Target, a bacterial DUF427 domain-containing protein: MAEPPEWIRAAREQWHWRGHARPPFADEPAPGQTSVWDFPRPPQLAPDTREVIVRWGGLEVARTRRAVRVLETGHPPSFYLPWADVARHLLQPAQGGSFCEWKGPARYWSLVHGDQSLTNVAWSYPEPLASAEALADCVAFYPTDLSCTVDGQPVMPQPGGFYGGWITPELAGPFKGGPGSGGW

Starting design, a 63-residue minibinder: MSLLDGKEKLVVQTPDGKIFEYPVPKDTSLQEAFEEFIEKSNKEAFLKHFDGDNKIWLEEIKN

Predicted starting complex, target first:
Amino acid sequence: MAEPPEWIRAAREQWHWRGHARPPFADEPAPGQTSVWDFPRPPQLAPDTREVIVRWGGLEVARTRRAVRVLETGHPPSFYLPWADVARHLLQPAQGGSFCEWKGPARYWSLVHGDQSLTNVAWSYPEPLASAEALADCVAFYPTDLSCTVDGQPVMPQPGGFYGGWITPELAGPFKGGPGSGGW
Amino acid sequence: MSLLDGKEKLVVQTPDGKIFEYPVPKDTSLQEAFEEFIEKSNKEAFLKHFDGDNKIWLEEIKN
Repeated sequence: MAEPPEWIRAAREQWHWRGHARPPFADEPAPGQTSVWDFPRPPQLAPDTREVIVRWGGLEVARTRRAVRVLETGHPPSFYLPWADVARHLLQPAQGGSFCEWKGPARYWSLVHGDQSLTNVAWSYPEPLASAEALADCVAFYPTDLSCTVDGQPVMPQPGGFYGGWITPELAGPFKGGPGSGGW
Repeated sequence: MSLLDGKEKLVVQTPDGKIFEYPVPKDTSLQEAFEEFIEKSNKEAFLKHFDGDNKIWLEEIKN
């Protein structure tokens, strides 16, 4: 397995919450809910067989029962959808990216149809770190300007606009990204 | 002149909105630019804000 660079190891030493104990501000999960603060850090990949549909207006962007979720402390899961189940003709490379301490370098994508577009609405990890190899053939979407469902349940966006986690009813927060969540 | 070709900068945004900028030569890939930023910049300042993720892109430096 590839070992992470030293700067990543240093970054990981700053983690406050790792799923061993909930912070005092964590919501009490209702029956049938899961606290996102029980998710691990470093993250866990979890295959998901529920039906995931992503729509942009009247366009079906993706439909799959083969998503992989990334479960990480304080985050609603991000959903990674196999490229084989995505309408790739609607996606164009965008100029931006990111570098995740656990997943590695990401590339961004825009949705384009006719003269309509949504910039930087999706991301992928074409060359993920070894810990996230399962994501290499997948793409994930920010749900904010899309209609995303999991087994027909609507997805709400993770707050703040920076992170792209998918909030579904079985999750208890609070979620990273909102006002006052710095330092979490 | 060729030395006046638009130079680029890597822009790095952390989850809390902090911005870091790092000049790079034209035609530097996004990944190469980020790796150089990490190697040669004050990464301790960046790491205080990183929280495991960032957004990065290249912008042309304008006069």

The target site includes a helix bearing Trp7 and Ala11, a strand from Gly97 to Cys100, and loops carrying Glu101, Phe162, Tyr163 and Lys176. The binder meets it with two helices, two loops and its third strand. All effects on binding described here, like the structures, are computed predictions and have not been measured. Each variant is compared with the reference, the best design so far.

What does D51W do in the loop before the binder's third strand? It is expected to reduce affinity. Binder Asp51 forms salt bridges with target Arg41 and Lys176 and a hydrogen bond with Tyr163. Tryptophan removes the charge and adds bulk, either of which could matter, but the variant cannot be placed reliably on the target.

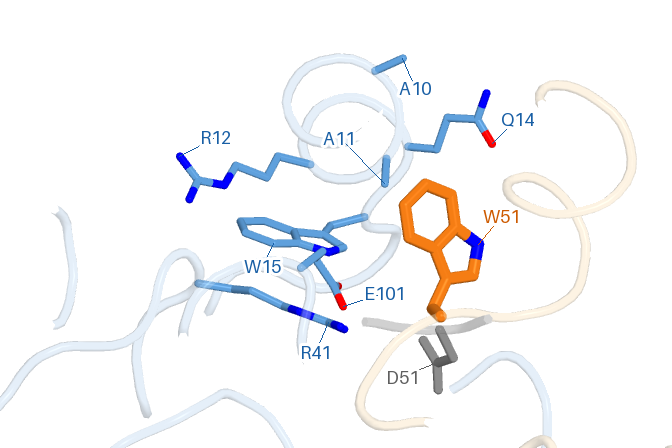
D51W, with the old side chain gray, the new one orange and target residues, including Trp15, Arg41 and Glu101, blue. Here and below, any dashes link polar atoms that lie close in one sampled model; only those that persist from model to model count as bonds in the text.

How does D51E/K55H compare with the starting design? Predicted affinity is about the same, so the reference stays. Binder Glu51 keeps the salt bridge to target Arg41 but not to Lys176. In the third strand, His55 lies against target Phe162 as lysine did, trading a hydrogen bond to the Gly161 backbone for bonds to Tyr108 and the Phe162 backbone. Gains and losses may cancel.

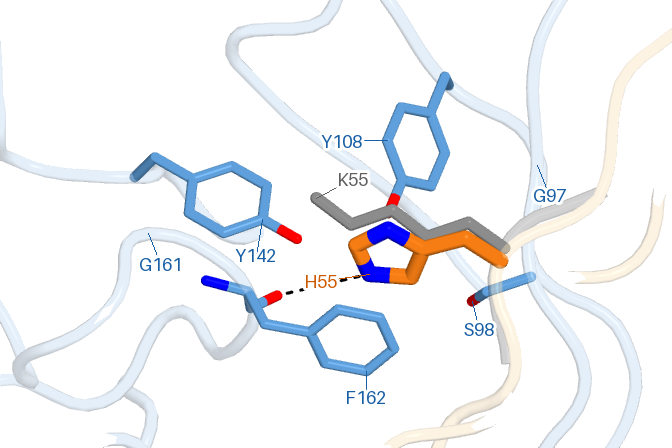
K55H beside target Tyr108, Gly161 and Phe162.

What follows from I56S in the binder's third strand? A reduction in affinity is expected. Ile56 rests against target Gly97 and Ser98 and shares a backbone hydrogen bond with Gly97. The serine variant has no dependable binding position, perhaps because a small polar side chain covers this strand pairing poorly.

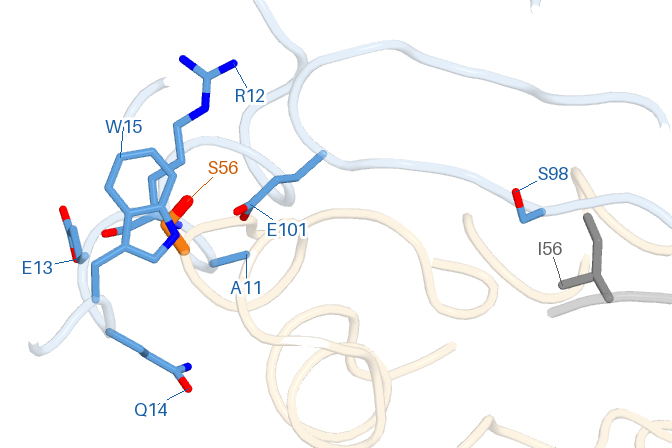
I56S laid onto the reference pose, with target residues including Ser98 and Glu101.

And F50Q, in the binder's preceding loop? This replacement is expected to reduce affinity. Phe50 nestles against target Trp7, Ala11 and Glu101. Polar glutamine probably cannot substitute for the ring on this largely nonpolar patch, though the variant's placement is too uncertain to show new contacts.

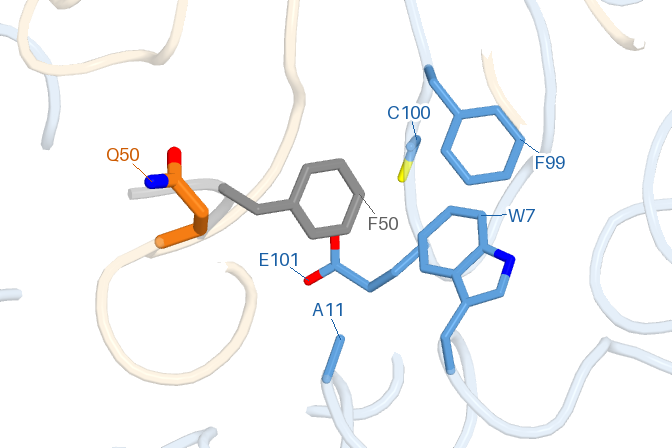
F50Q near target Trp7, Ala11 and Glu101.

What happens with K55W/I56K in the binder's third strand? The pair is expected to reduce affinity. In the reference, Lys55 meets target Gly161 and Phe162, while Ile56 covers Gly97 and Ser98. No convincing complex emerges for the variant, and the effects of the added ring and the shifted charge cannot be separated.

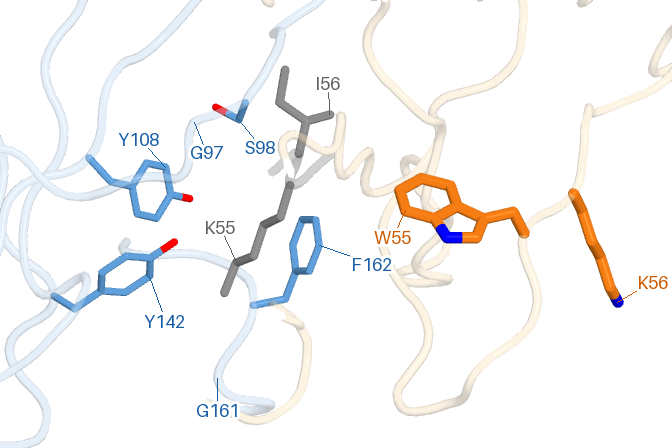
K55W/I56K laid onto the reference pose, near target Gly97, Ser98 and Phe162.

How does the binder loop replacement P15Y fare? Reduced affinity is predicted. Compact Pro15 sits against target Phe162 and Tyr163. Tyrosine may be too large for that space, although the variant yields no reliable arrangement in which to check this.

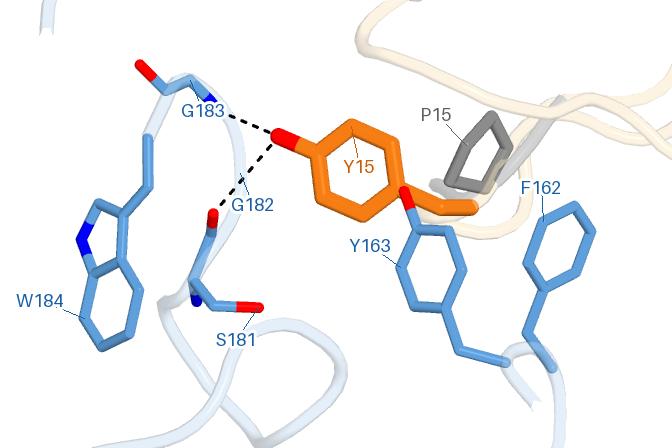
P15Y beside target Phe162, Tyr163 and Gly182.

What is the effect of P15A/Q31F/I56L? It is expected to enhance affinity greatly, and this variant becomes the reference. Binder Ala15 and Leu56 preserve their predecessors' contacts. In the first helix, Gln31 only grazed target Pro105, whereas Phe31 lies against Pro105 and Arg107, plausibly burying more nonpolar surface.

Elsewhere, binder Asn54 gains backbone pairing with target Phe99, and binder Asp51 exchanges target Arg41 for Gly182 and Gly183. No single replacement can take the credit.

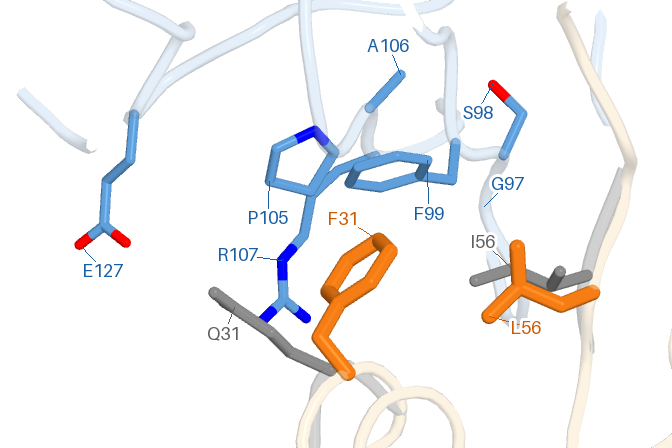
I56L and Q31F with target Gly97, Ser98, Pro105 and Arg107.

What does K55H do alone on this reference? It is expected to reduce affinity sharply. Binder His55 keeps lysine's contact with target Phe162 and adds a hydrogen bond to Tyr108, but binder Asn54 loses its backbone pairing with target Phe99. The new bond may not repay a disturbed strand. The earlier neutral result with histidine came in a different background that included D51E.

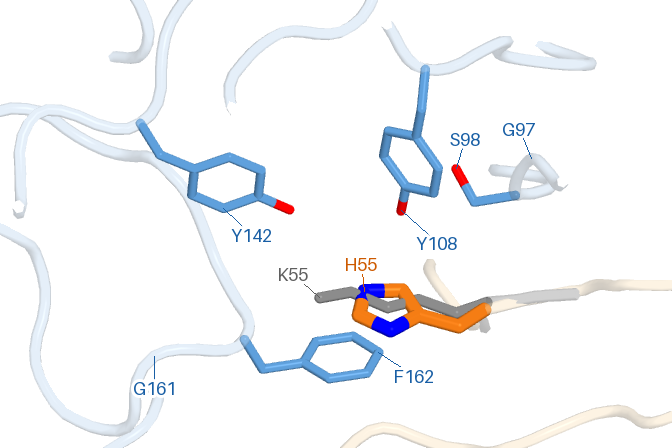
K55H among target Tyr108, Tyr142 and Phe162.

Where does F31E/L56F lead? A large reduction in affinity is expected. Binder Glu31 forms a salt bridge with target Arg107 but gives up the ring's contact with Pro105. Binder Phe56 reaches target Phe99, while the backbone bond between Phe99 and binder Asn54 disappears. Lost nonpolar contact and poorer strand pairing could both contribute.

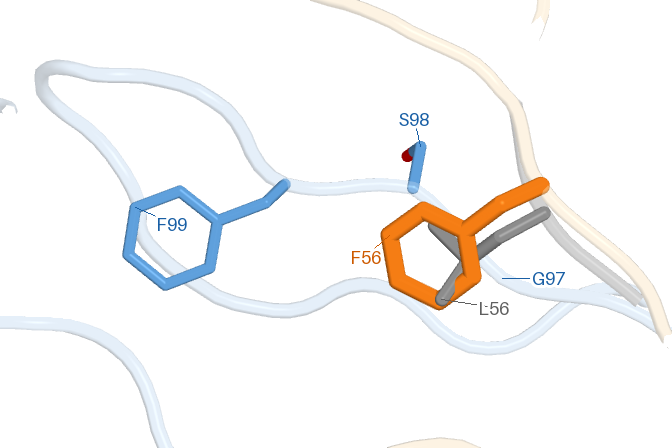
L56F beside target Gly97, Ser98 and Phe99.

What about L56H by itself? It is expected to reduce affinity markedly. Binder His56 retains leucine's contacts with target Gly97 and Ser98, while binder Phe31 loses touch with target Arg107. These contacts hardly explain so large an effect, though the more polar ring may suit the site less well than leucine.

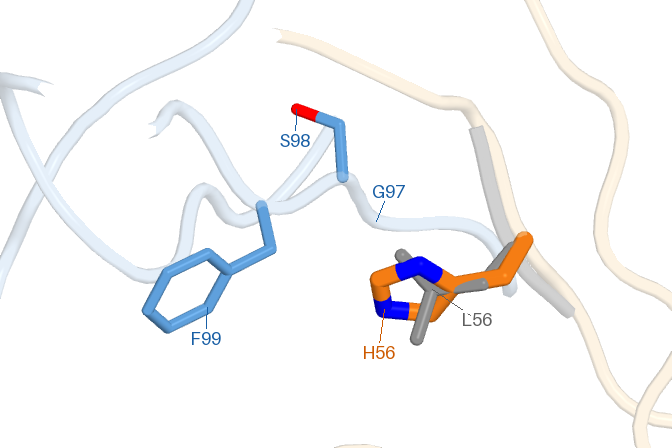
L56H with target Gly97, Ser98 and Phe99.

How does D53E, in the binder's third strand, affect the design? Enhanced affinity is expected, and the replacement is carried forward. Glu53 touches target Cys100 and Phe162 just as aspartate did. The extra methylene may let it settle more comfortably with the same charge, but the contacts reveal no cause.

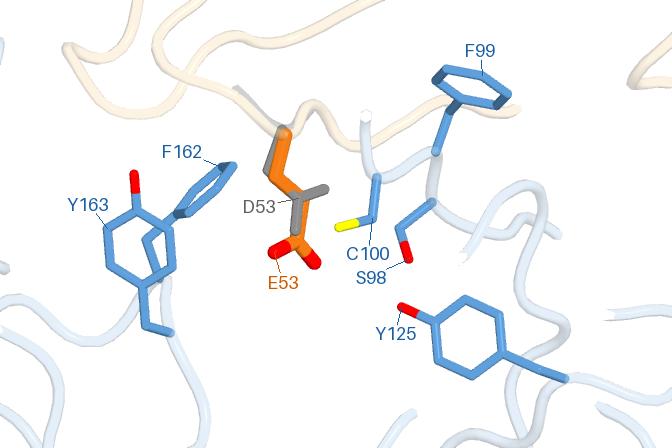
D53E near target Cys100, Phe162 and Tyr163.

What comes of F31T/G52M/K55Y? Together these are expected to reduce affinity greatly, and the binder's position becomes uncertain. In the reference, binder Phe31 meets target Ser98 and Pro105, binder Gly52 pairs with the target's Glu101 backbone, and binder Lys55 touches target Tyr108 and Phe162. Shrinking the first side chain or crowding either of the other positions could be responsible.

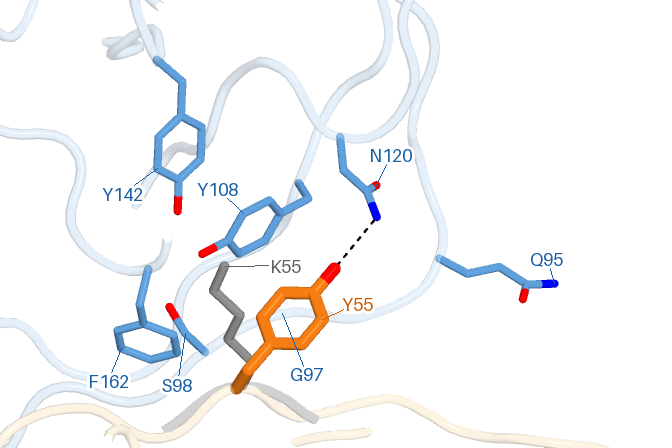
K55Y among target Tyr108, Tyr142 and Phe162.

How does K43Q/N54V turn out? The pair is expected to enhance affinity and joins the reference. In the binder's second helix, residue 43 only brushes target Trp7 before and after. Binder Val54 keeps asparagine's backbone pairing with target Phe99. Valine's preference for strands might steady that pairing, but the contacts are unchanged and neither replacement is tested alone.

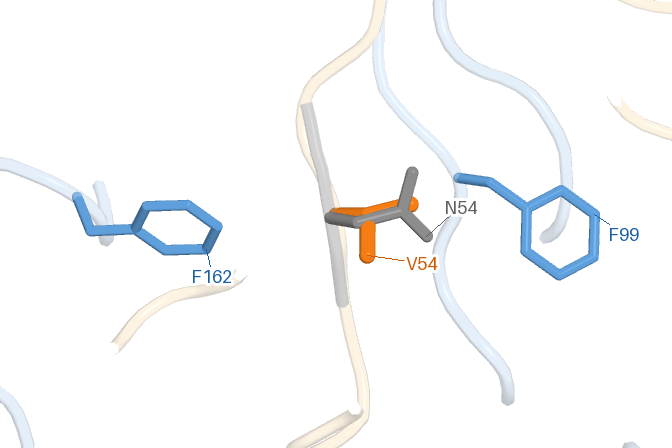
N54V beside target Phe99 and Phe162.

What results from F31E/E53I/L56F? The prediction is reduced affinity. Binder Glu31 makes no lasting contact where phenylalanine met target Ser98 and Pro105. Binder Ile53 adds contacts with target Ser98 and Tyr163, and binder Phe56 with target Phe99, apparently without compensating. Both variants containing F31E/L56F fall behind, though neither separates the two replacements.

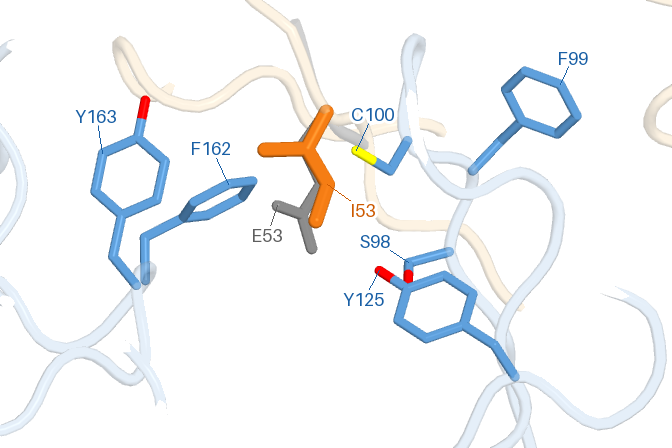
E53I with target Ser98, Cys100, Phe162 and Tyr163.

What does A15V bring? Affinity is expected to stay about level, and the reference keeps alanine. Binder Val15 touches the same target rings, Phe162 and Tyr163, and binder Glu53 now reaches Tyr163 too. Given the earlier tyrosine result, position 15 seems to accept various compact side chains.

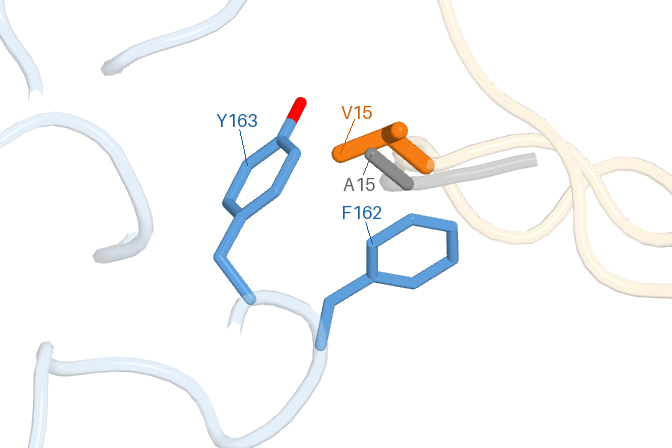
A15V beside target Phe162 and Tyr163.

How does the binder respond to E53F/L56T? A steep reduction in affinity is expected. Binder Phe53 adds target Ser98 and Tyr163 to its contacts. Binder Thr56 gains a hydrogen bond to the target's Gly97 backbone but loses leucine's snug fit over Gly97 and Ser98. Binder Leu30 also leaves target Gly96, and binder Asp51 loses target Lys176 and Gly183. These losses plausibly outweigh the additions.

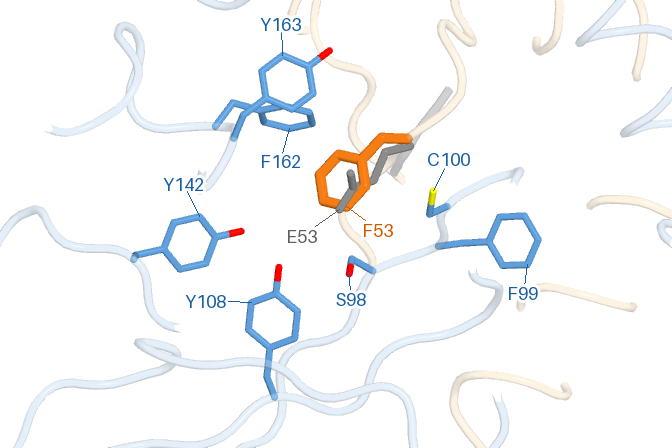
E53F near target Ser98, Cys100, Phe162 and Tyr163.

What is the outcome of I38M/V54A? Little change in affinity is expected, so the reference stands. In the binder's first helix, Met38 meets target Trp7 as isoleucine did. Binder Ala54 retains backbone pairing with target Phe99, suggesting that valine's strand preference is not essential. Binder Phe31 gains contact with target Ala106, while binder Phe46 loses target Trp7.

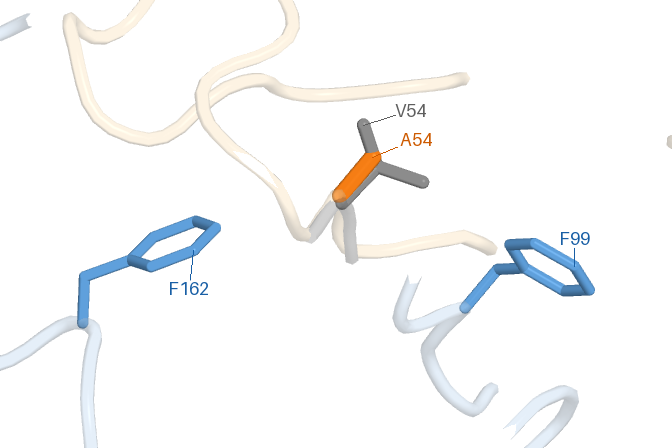
V54A beside target Phe99 and Phe162.

The best design overall carries P15A/Q31F/K43Q/D53E/N54V/I56L, a combination expected to enhance affinity greatly over the start, and its interface is predicted with confidence.

Final design: MSLLDGKEKLVVQTADGKIFEYPVPKDTSLFEAFEEFIEKSNQEAFLKHFDGEVKLWLEEIKN

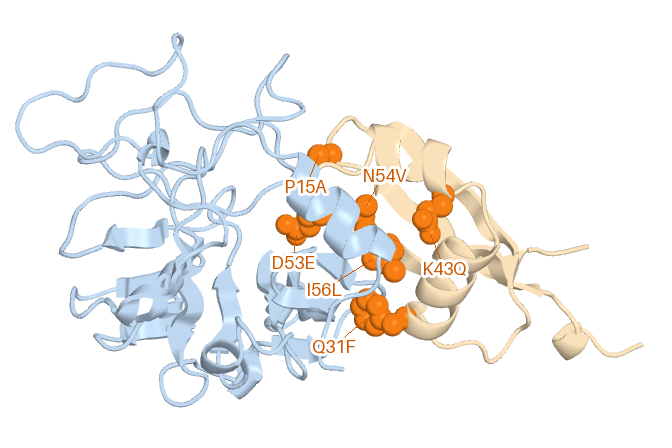
The whole final complex, with the target pale blue, the binder pale orange and side chains that differ from the start as orange spheres.

For this target, the predictions favor a binder whose backbone at positions 52, 54 and 56 pairs with target Glu101, Phe99 and Gly97, respectively. The best design has glycine at 52, valine at 54, where alanine also seems tolerated, and aliphatic leucine at 56. Between them, glutamate is preferred to aspartate at 53, and lysine at 55 lies against target Phe162.

Around that strand, the predictions favor nonpolar cover. Binder Phe34, Ile38, Phe46, Leu47 and Phe50 gather around target Trp7, binder Phe31 covers target Pro105, and a compact residue at binder position 15 meets target Phe162 and Tyr163. An acidic residue at binder position 51 suits target Lys176 or Arg41.

In the binder, the predictions argue against tyrosine at 15, glutamine at 50, tryptophan at 51, histidine alone at 55, and serine or histidine at 56. Combined replacements also cast doubt on glutamate or threonine at 31 and on phenylalanine, lysine or threonine at 56. Overall, they favor preserving the strand pairing and its nonpolar cover over adding contacts at their expense.